User: The target is an HNH endonuclease from Hyphomonadaceae, possibly a single domain of it: MSGSKHRNRLPHAWFQSLWTKQDGHCAICGEPMPNSRFETPHANVWKKQRPTFDHIIPKSKHGDDKIENLQLAHAICNKTKGNRL

The starting nanobody, numbered sequentially like the target, is: DVQLVESGGGSVQAGGSLRLSCAASGRTFYIFEIAWFRQAPGKEREFVVAIRWFDGDTSYADSVKGRFTISVDNAKDTVYLQMNSLKPEDTAVYYCAAESMDVPGDDDYQYWGLGTQVTVSS

Co-folded model of the target and the binder:
Amino acid sequence: MSGSKHRNRLPHAWFQSLWTKQDGHCAICGEPMPNSRFETPHANVWKKQRPTFDHIIPKSKHGDDKIENLQLAHAICNKTKGNRL
Amino acid sequence: DVQLVESGGGSVQAGGSLRLSCAASGRTFYIFEIAWFRQAPGKEREFVVAIRWFDGDTSYADSVKGRFTISVDNAKDTVYLQMNSLKPEDTAVYYCAAESMDVPGDDDYQYWGLGTQVTVSS
């Protein structure tokens, strides 16, 4: 079988699934996210824009860690949202 | 939560080789990137190499290019650093660190190992 099966054994199937579903766009603001620090001009831009898992129902409001309750968002968008629904 | 444990450090003569390991455990699906840093006594911690967890893309500091190779064993959630052609300047404590997708914080890397000593004698 081809090498693509071995590449698909990477432990981040959730990241790739959500990334594809969202077409690489932040679920909060709708703008594109970088997936490499080299796509950004400075470390400060990477720190704010890097993808993070955002809980649709926050853990503080009893949201779980299942993929159905996760979306990808910029770090800064996630931080600004906090635990608001 | 992600835990990182380094191993494989030791003493070697200049020109020798060592292989370091960084074993990740816990909720490893949160990991975006694993990096190695090093710190020699009296010096600031410096970046060595990073590997992107989901596709294996790598970036190396200029001082180690061609001598060091990073790789990942997906079945074991373990990252390896093969260090060849070692020089006395490579003497340092080596730390692995994880950039994680679970915490939107101010730090660049949110999880750190305790480090493993590498000593290169001339």

Expert: Every structure and binding outcome discussed here is a computational prediction, not a measurement.

User: What does F29Y+F32L do to the nanobody?

Expert: Predicted affinity is much lower. In the starting design, our reference, CDR1's F29 rests against target W14 and F53, and F32 against target W46. The mutant has no reliable pose, so either the added hydroxyl or the lost ring could be responsible.

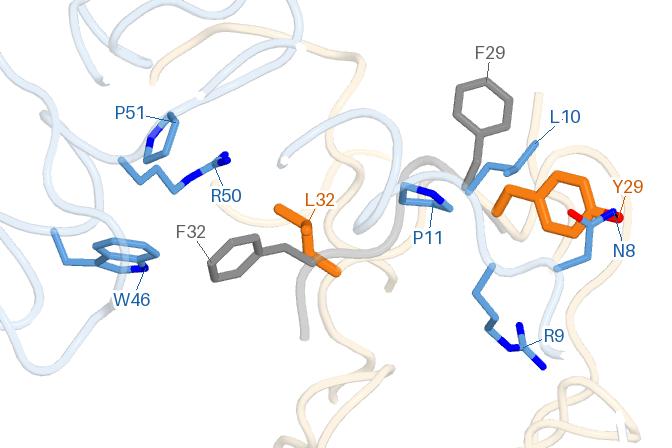
F29Y+F32L near target P11, W46 and P51, with old side chains gray, new ones orange and target residues blue. Here and below, any dashes link polar atoms that lie close in one sampled model; the discussion ignores those that don't recur across predictions.

User: And F32Y+P104L?

Expert: This pair is expected to hurt. Besides adding a hydroxyl at 32, it replaces the CDR3 proline that lies against target A75, N78 and K79. Leucine may loosen the loop, but the mutant's placement is too uncertain to tell.

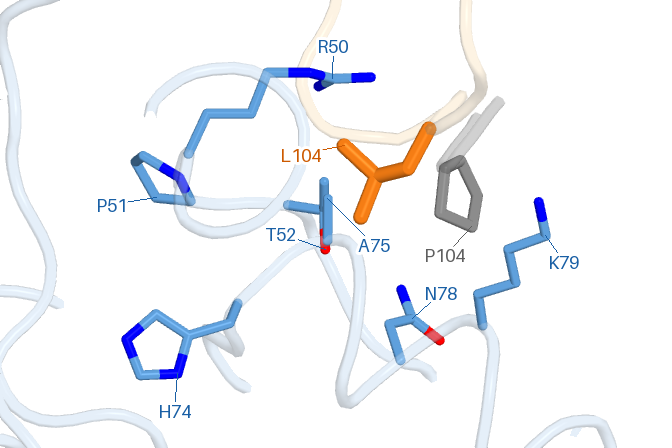
P104L overlaid on the reference pose, near target A75, N78 and K79.

User: What about D107T in CDR3?

Expert: It is predicted to stabilize the complex. D107 has no consistent partner, whereas T107 hydrogen-bonds to target R50 through both backbone and side chain. Nanobody D106 also gains contact with target K48. These gains seem to outweigh losses elsewhere, including nanobody R27's salt bridge to target D65. This mutant becomes the reference.

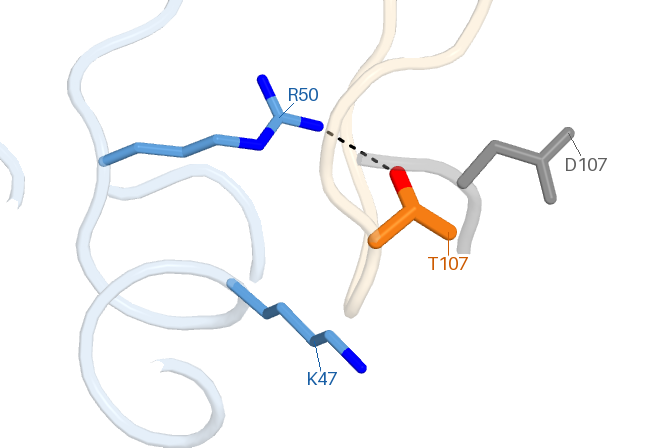
D107T with target K47 and R50.

User: How does F29Y+W53V+E99R fare?

Expert: It is predicted to diminish binding sharply, and no dependable pose emerges. In the reference, F29 lies along target R9, L10, P11 and W14, while CDR2's W53 has no steady contact. CDR3's E99 forms salt bridges with target R37 and R50 and a hydrogen bond with W46. Putting arginine between two arginines is a plausible culprit, though it is not isolated.

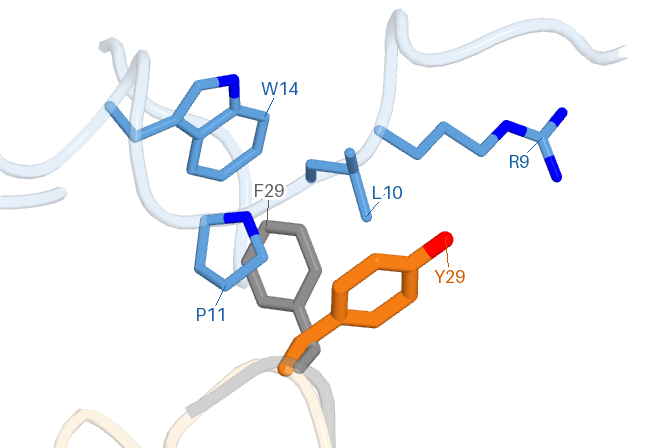
F29Y overlaid on the reference pose, near target R9, L10, P11 and W14.

User: And M101L+Y109W+Q110H, all in CDR3?

Expert: Predicted affinity is higher, and all three carry forward. L101 keeps methionine's contacts with target F15 and F53 and the backbone hydrogen bond to F53's strand. W109 gives up tyrosine's hydrogen bond to target R37 but still lies against it, as suits a broad ring beside an arginine. H110 hydrogen-bonds to target R50, which glutamine only grazes, while nanobody E99 loses its salt bridge there. The credit cannot be divided from this mutant alone.

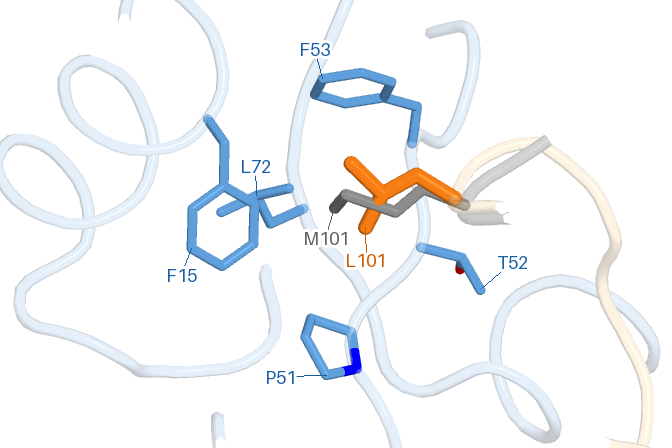
M101L with target F15, P51, T52 and F53.

User: What happens with S59I+E99N+D108Y?

Expert: Expect it to hurt badly. CDR2's S59 touches target F38, and both E99 and D108 form salt bridges with target R37. Removing both charges probably leaves that arginine poorly matched, although the mutant gives no trustworthy structure to check.

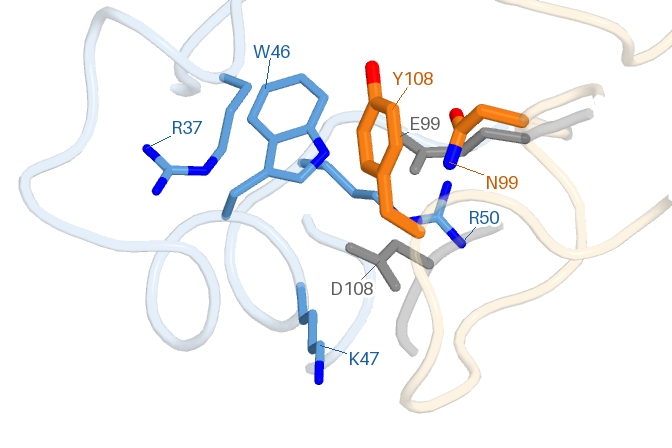
D108Y and E99N with target R37, W46, K47 and R50.

User: And R52F+T107N?

Expert: The pair is predicted to destabilize the complex severely, leaving its pose unresolved. CDR2's R52 donates a hydrogen bond to the backbone of target N35, which a phenylalanine side chain cannot do. T107's backbone bond to target R50 may also suffer.

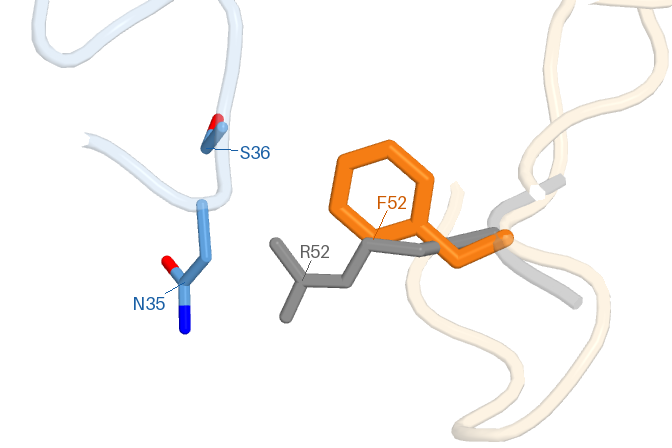
R52F overlaid on the reference pose, near target N35 and S36.

User: What does F32L+T107D do?

Expert: Predicted affinity falls steeply, with no convincing pose. Leucine removes the ring that now sits against target F15, N35 and W46, and aspartate undoes the earlier favorable mutation beside target R50. Both may contribute.

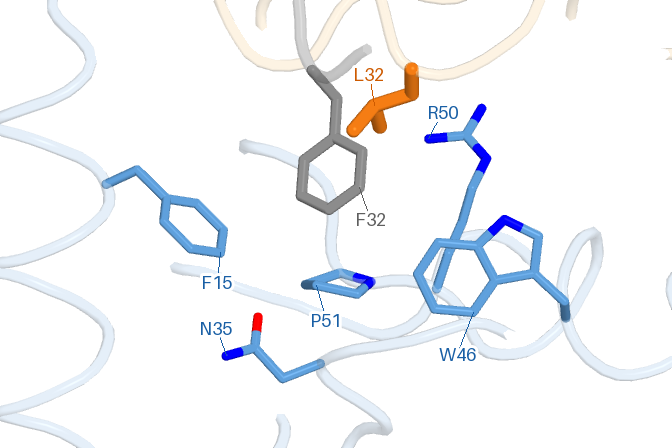
F32L with target F15, N35 and W46.

User: How about F32M+E33Y+T107L?

Expert: Predicted affinity is about the same, so the reference stays. The nanobody shifts, and M32 keeps only target F15. In CDR1, Y33 trades glutamate's salt bridge with target R37 for hydrogen bonds to S36 and the R37 backbone, plus packing against R37, F38 and W46. L107 retains the backbone bond to target R50, though nanobody S100 loses its own. Gains and losses appear to cancel.

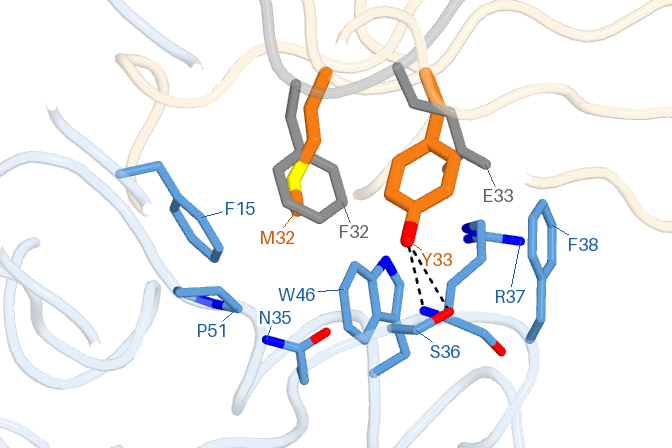
E33Y and F32M with target F15, S36, R37, F38 and W46.

User: And W109Y by itself?

Expert: It is predicted to diminish binding greatly, and the pose becomes uncertain. Tryptophan's larger face may cover target R37 better. Yet earlier designs dock with tyrosine here, so the size of the loss probably depends on the accompanying mutations at 101 and 110.

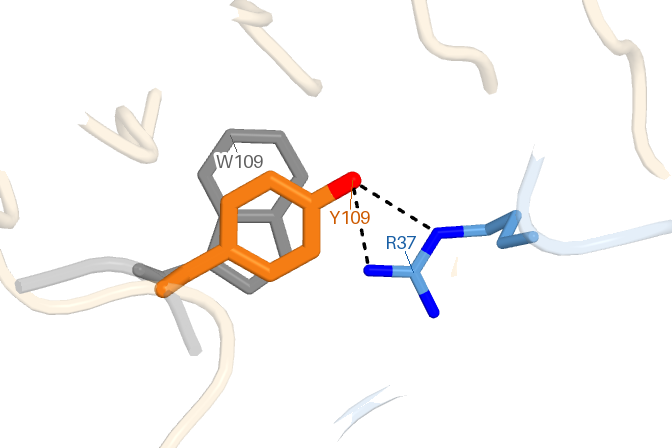
W109Y with target R37.

User: What about Y30S+F54Y?

Expert: This is predicted to boost binding, and it becomes the reference. In CDR1, the smaller S30 still touches target F53. In CDR2, Y54 keeps phenylalanine's contacts with target F15 and Q16, lets go of H12 and adds a hydrogen bond to N35. Nanobody framework residue N74 now meets target H12. The new hydroxyl is an appealing explanation, but the two mutations arrive together.

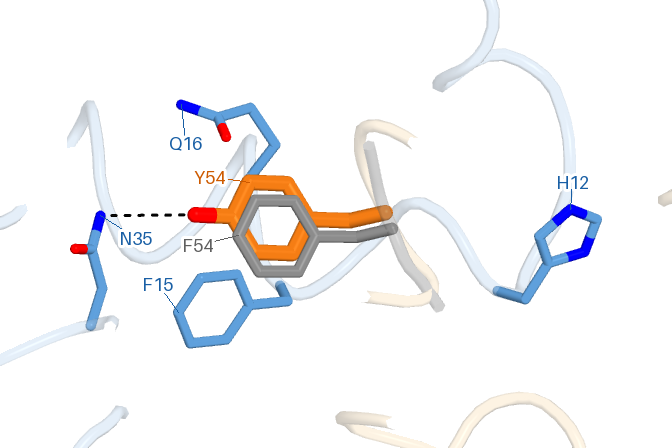
F54Y with target H12, F15, Q16 and N35.

User: And T107D+W109Y?

Expert: Predicted affinity is far lower, without a credible pose. The mutations restore the starting residues beside target R50 and R37. Each is unfavorable in an earlier single-position comparison, so both probably matter.

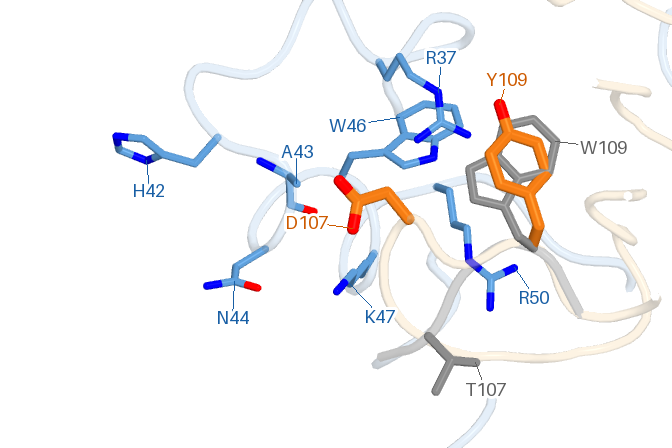
T107D+W109Y overlaid on the reference pose, near target R37, K47 and R50.

User: How does Y54R+P104R do?

Expert: It is expected to hurt a great deal. It removes the ring against target F15 and Q16 and puts a positive charge where proline meets target N78 and K79. Lost packing and repulsion are both plausible, though no firm pose supports either.

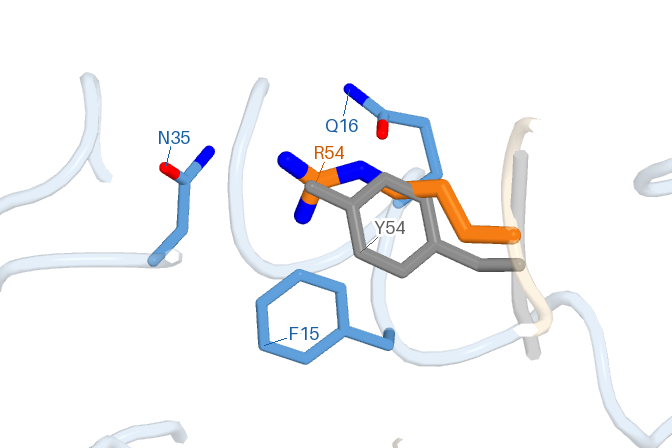
Y54R overlaid on the reference pose, near target F15, Q16 and N35.

User: And Y54M+D102E?

Expert: These mutations are predicted to destabilize the complex. M54 keeps target F15 but loses Q16 and the hydrogen bond to N35. In CDR3, D102 only brushes target F53, while the longer E102 approaches the like charge of target D65.

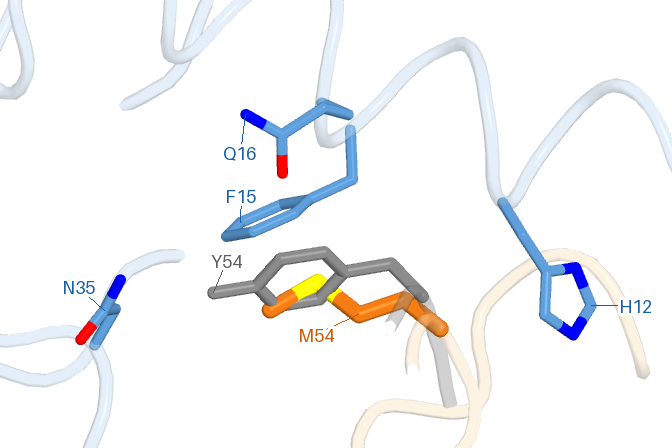
Y54M with target H12, F15, Q16 and N35.

User: What about Y54F+L101M?

Expert: Predicted affinity is essentially unchanged, and the reference stands. F54 loses the bond to target N35 but holds F15 and Q16. M101 preserves leucine's backbone bond to target F53 and most of its packing. Unless the two effects offset each other, neither the hydroxyl nor the choice of leucine matters much.

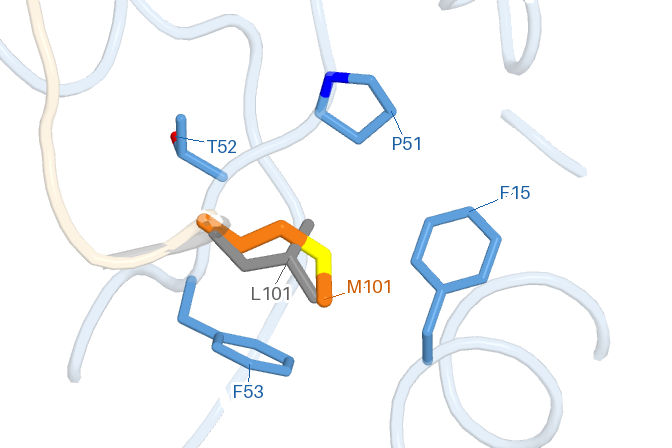
L101M with target F15, P51, T52 and F53.

User: And Y54M alone?

Expert: Predicted affinity is much lower. The pose shifts, M54 again keeps only target F15, and nanobody W53 loses target H12. Since phenylalanine appears tolerated, the ring seems to be what counts. The contacts do not explain why the loss is milder alongside D102E.

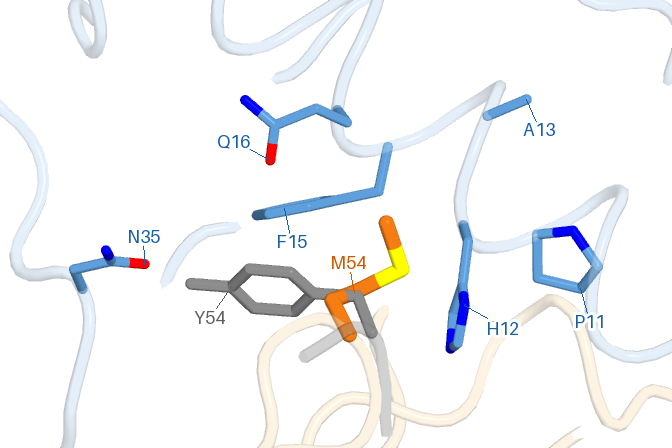
Y54M with target P11, H12, F15, Q16 and N35.

User: What does T107Q do?

Expert: It is predicted to diminish binding. Glutamine keeps threonine's backbone hydrogen bond to target R50, so the contacts offer no clear reason.

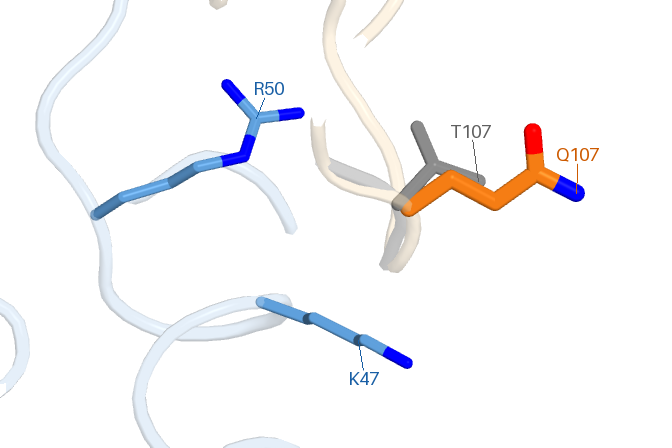
T107Q with target K47 and R50.

User: And Y54E+L101A+P104A?

Expert: The combination is predicted to destabilize the complex heavily, with no settled pose. It strips the ring from target F15 and Q16, the leucine from F15 and the P51–F53 strand, and the proline from N78 and K79. So much lost packing probably explains the drop.

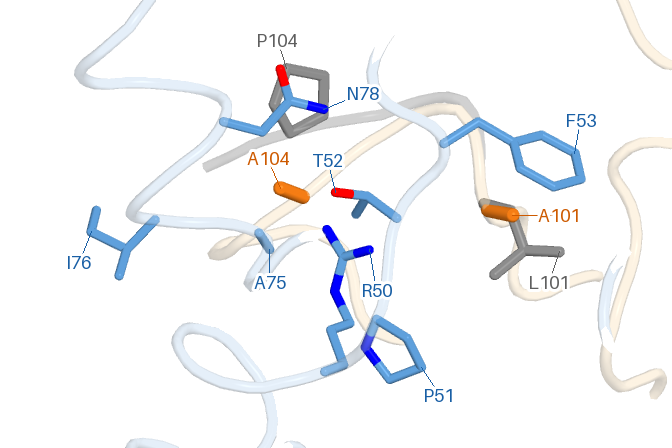
L101A and P104A overlaid on the reference pose, near target P51, T52, F53 and N78.

User: Which design is best overall?

Expert: The one carrying Y30S+F54Y+M101L+D107T+Y109W+Q110H, with a confidently modelled interface and far higher predicted affinity than the start: DVQLVESGGGSVQAGGSLRLSCAASGRTFSIFEIAWFRQAPGKEREFVVAIRWYDGDTSYADSVKGRFTISVDNAKDTVYLQMNSLKPEDTAVYYCAAESLDVPGDTDWHYWGLGTQVTVSS

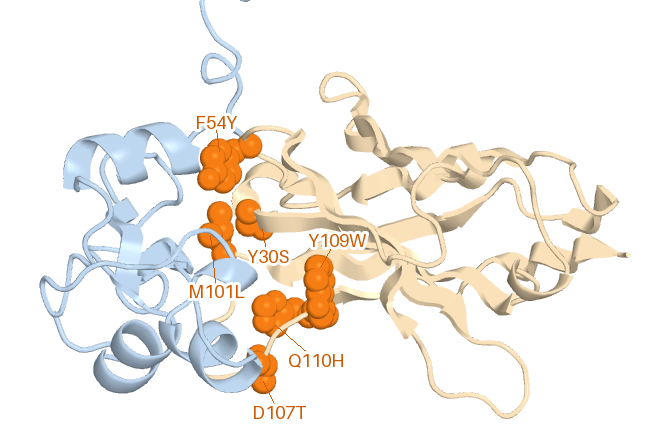
The final complex, with the target pale blue, the nanobody pale orange and side chains that differ from the start as orange spheres.

User: What does this target want from a binder?

Expert: The predictions favor covering its aromatic patch. That means a ring at nanobody position 54 against target F15 and Q16, and leucine or methionine at 101, whose backbone pairs with target F53. Nanobody F29 and F32 extend the cover to target W14 and W46, while position 30 can be small.

At the basic patch, they favor nanobody E33, E99 and D108 around target R37, with tryptophan at 109 against it. Target R50 takes backbone hydrogen bonds from nanobody S100, V103 and T107, and another bond from H110. Nanobody R52 holds the backbone of target N35, and P104 meets target N78 and K79.

The clearest things to avoid are methionine at 54, tyrosine at 109 in the final CDR3, and aspartate or glutamine at 107, so a basic neighborhood does not make every acid useful. Replacing nanobody F29, R52, E99 or P104, or putting leucine at 32, also looks unfavorable, though that evidence comes only from combined mutations.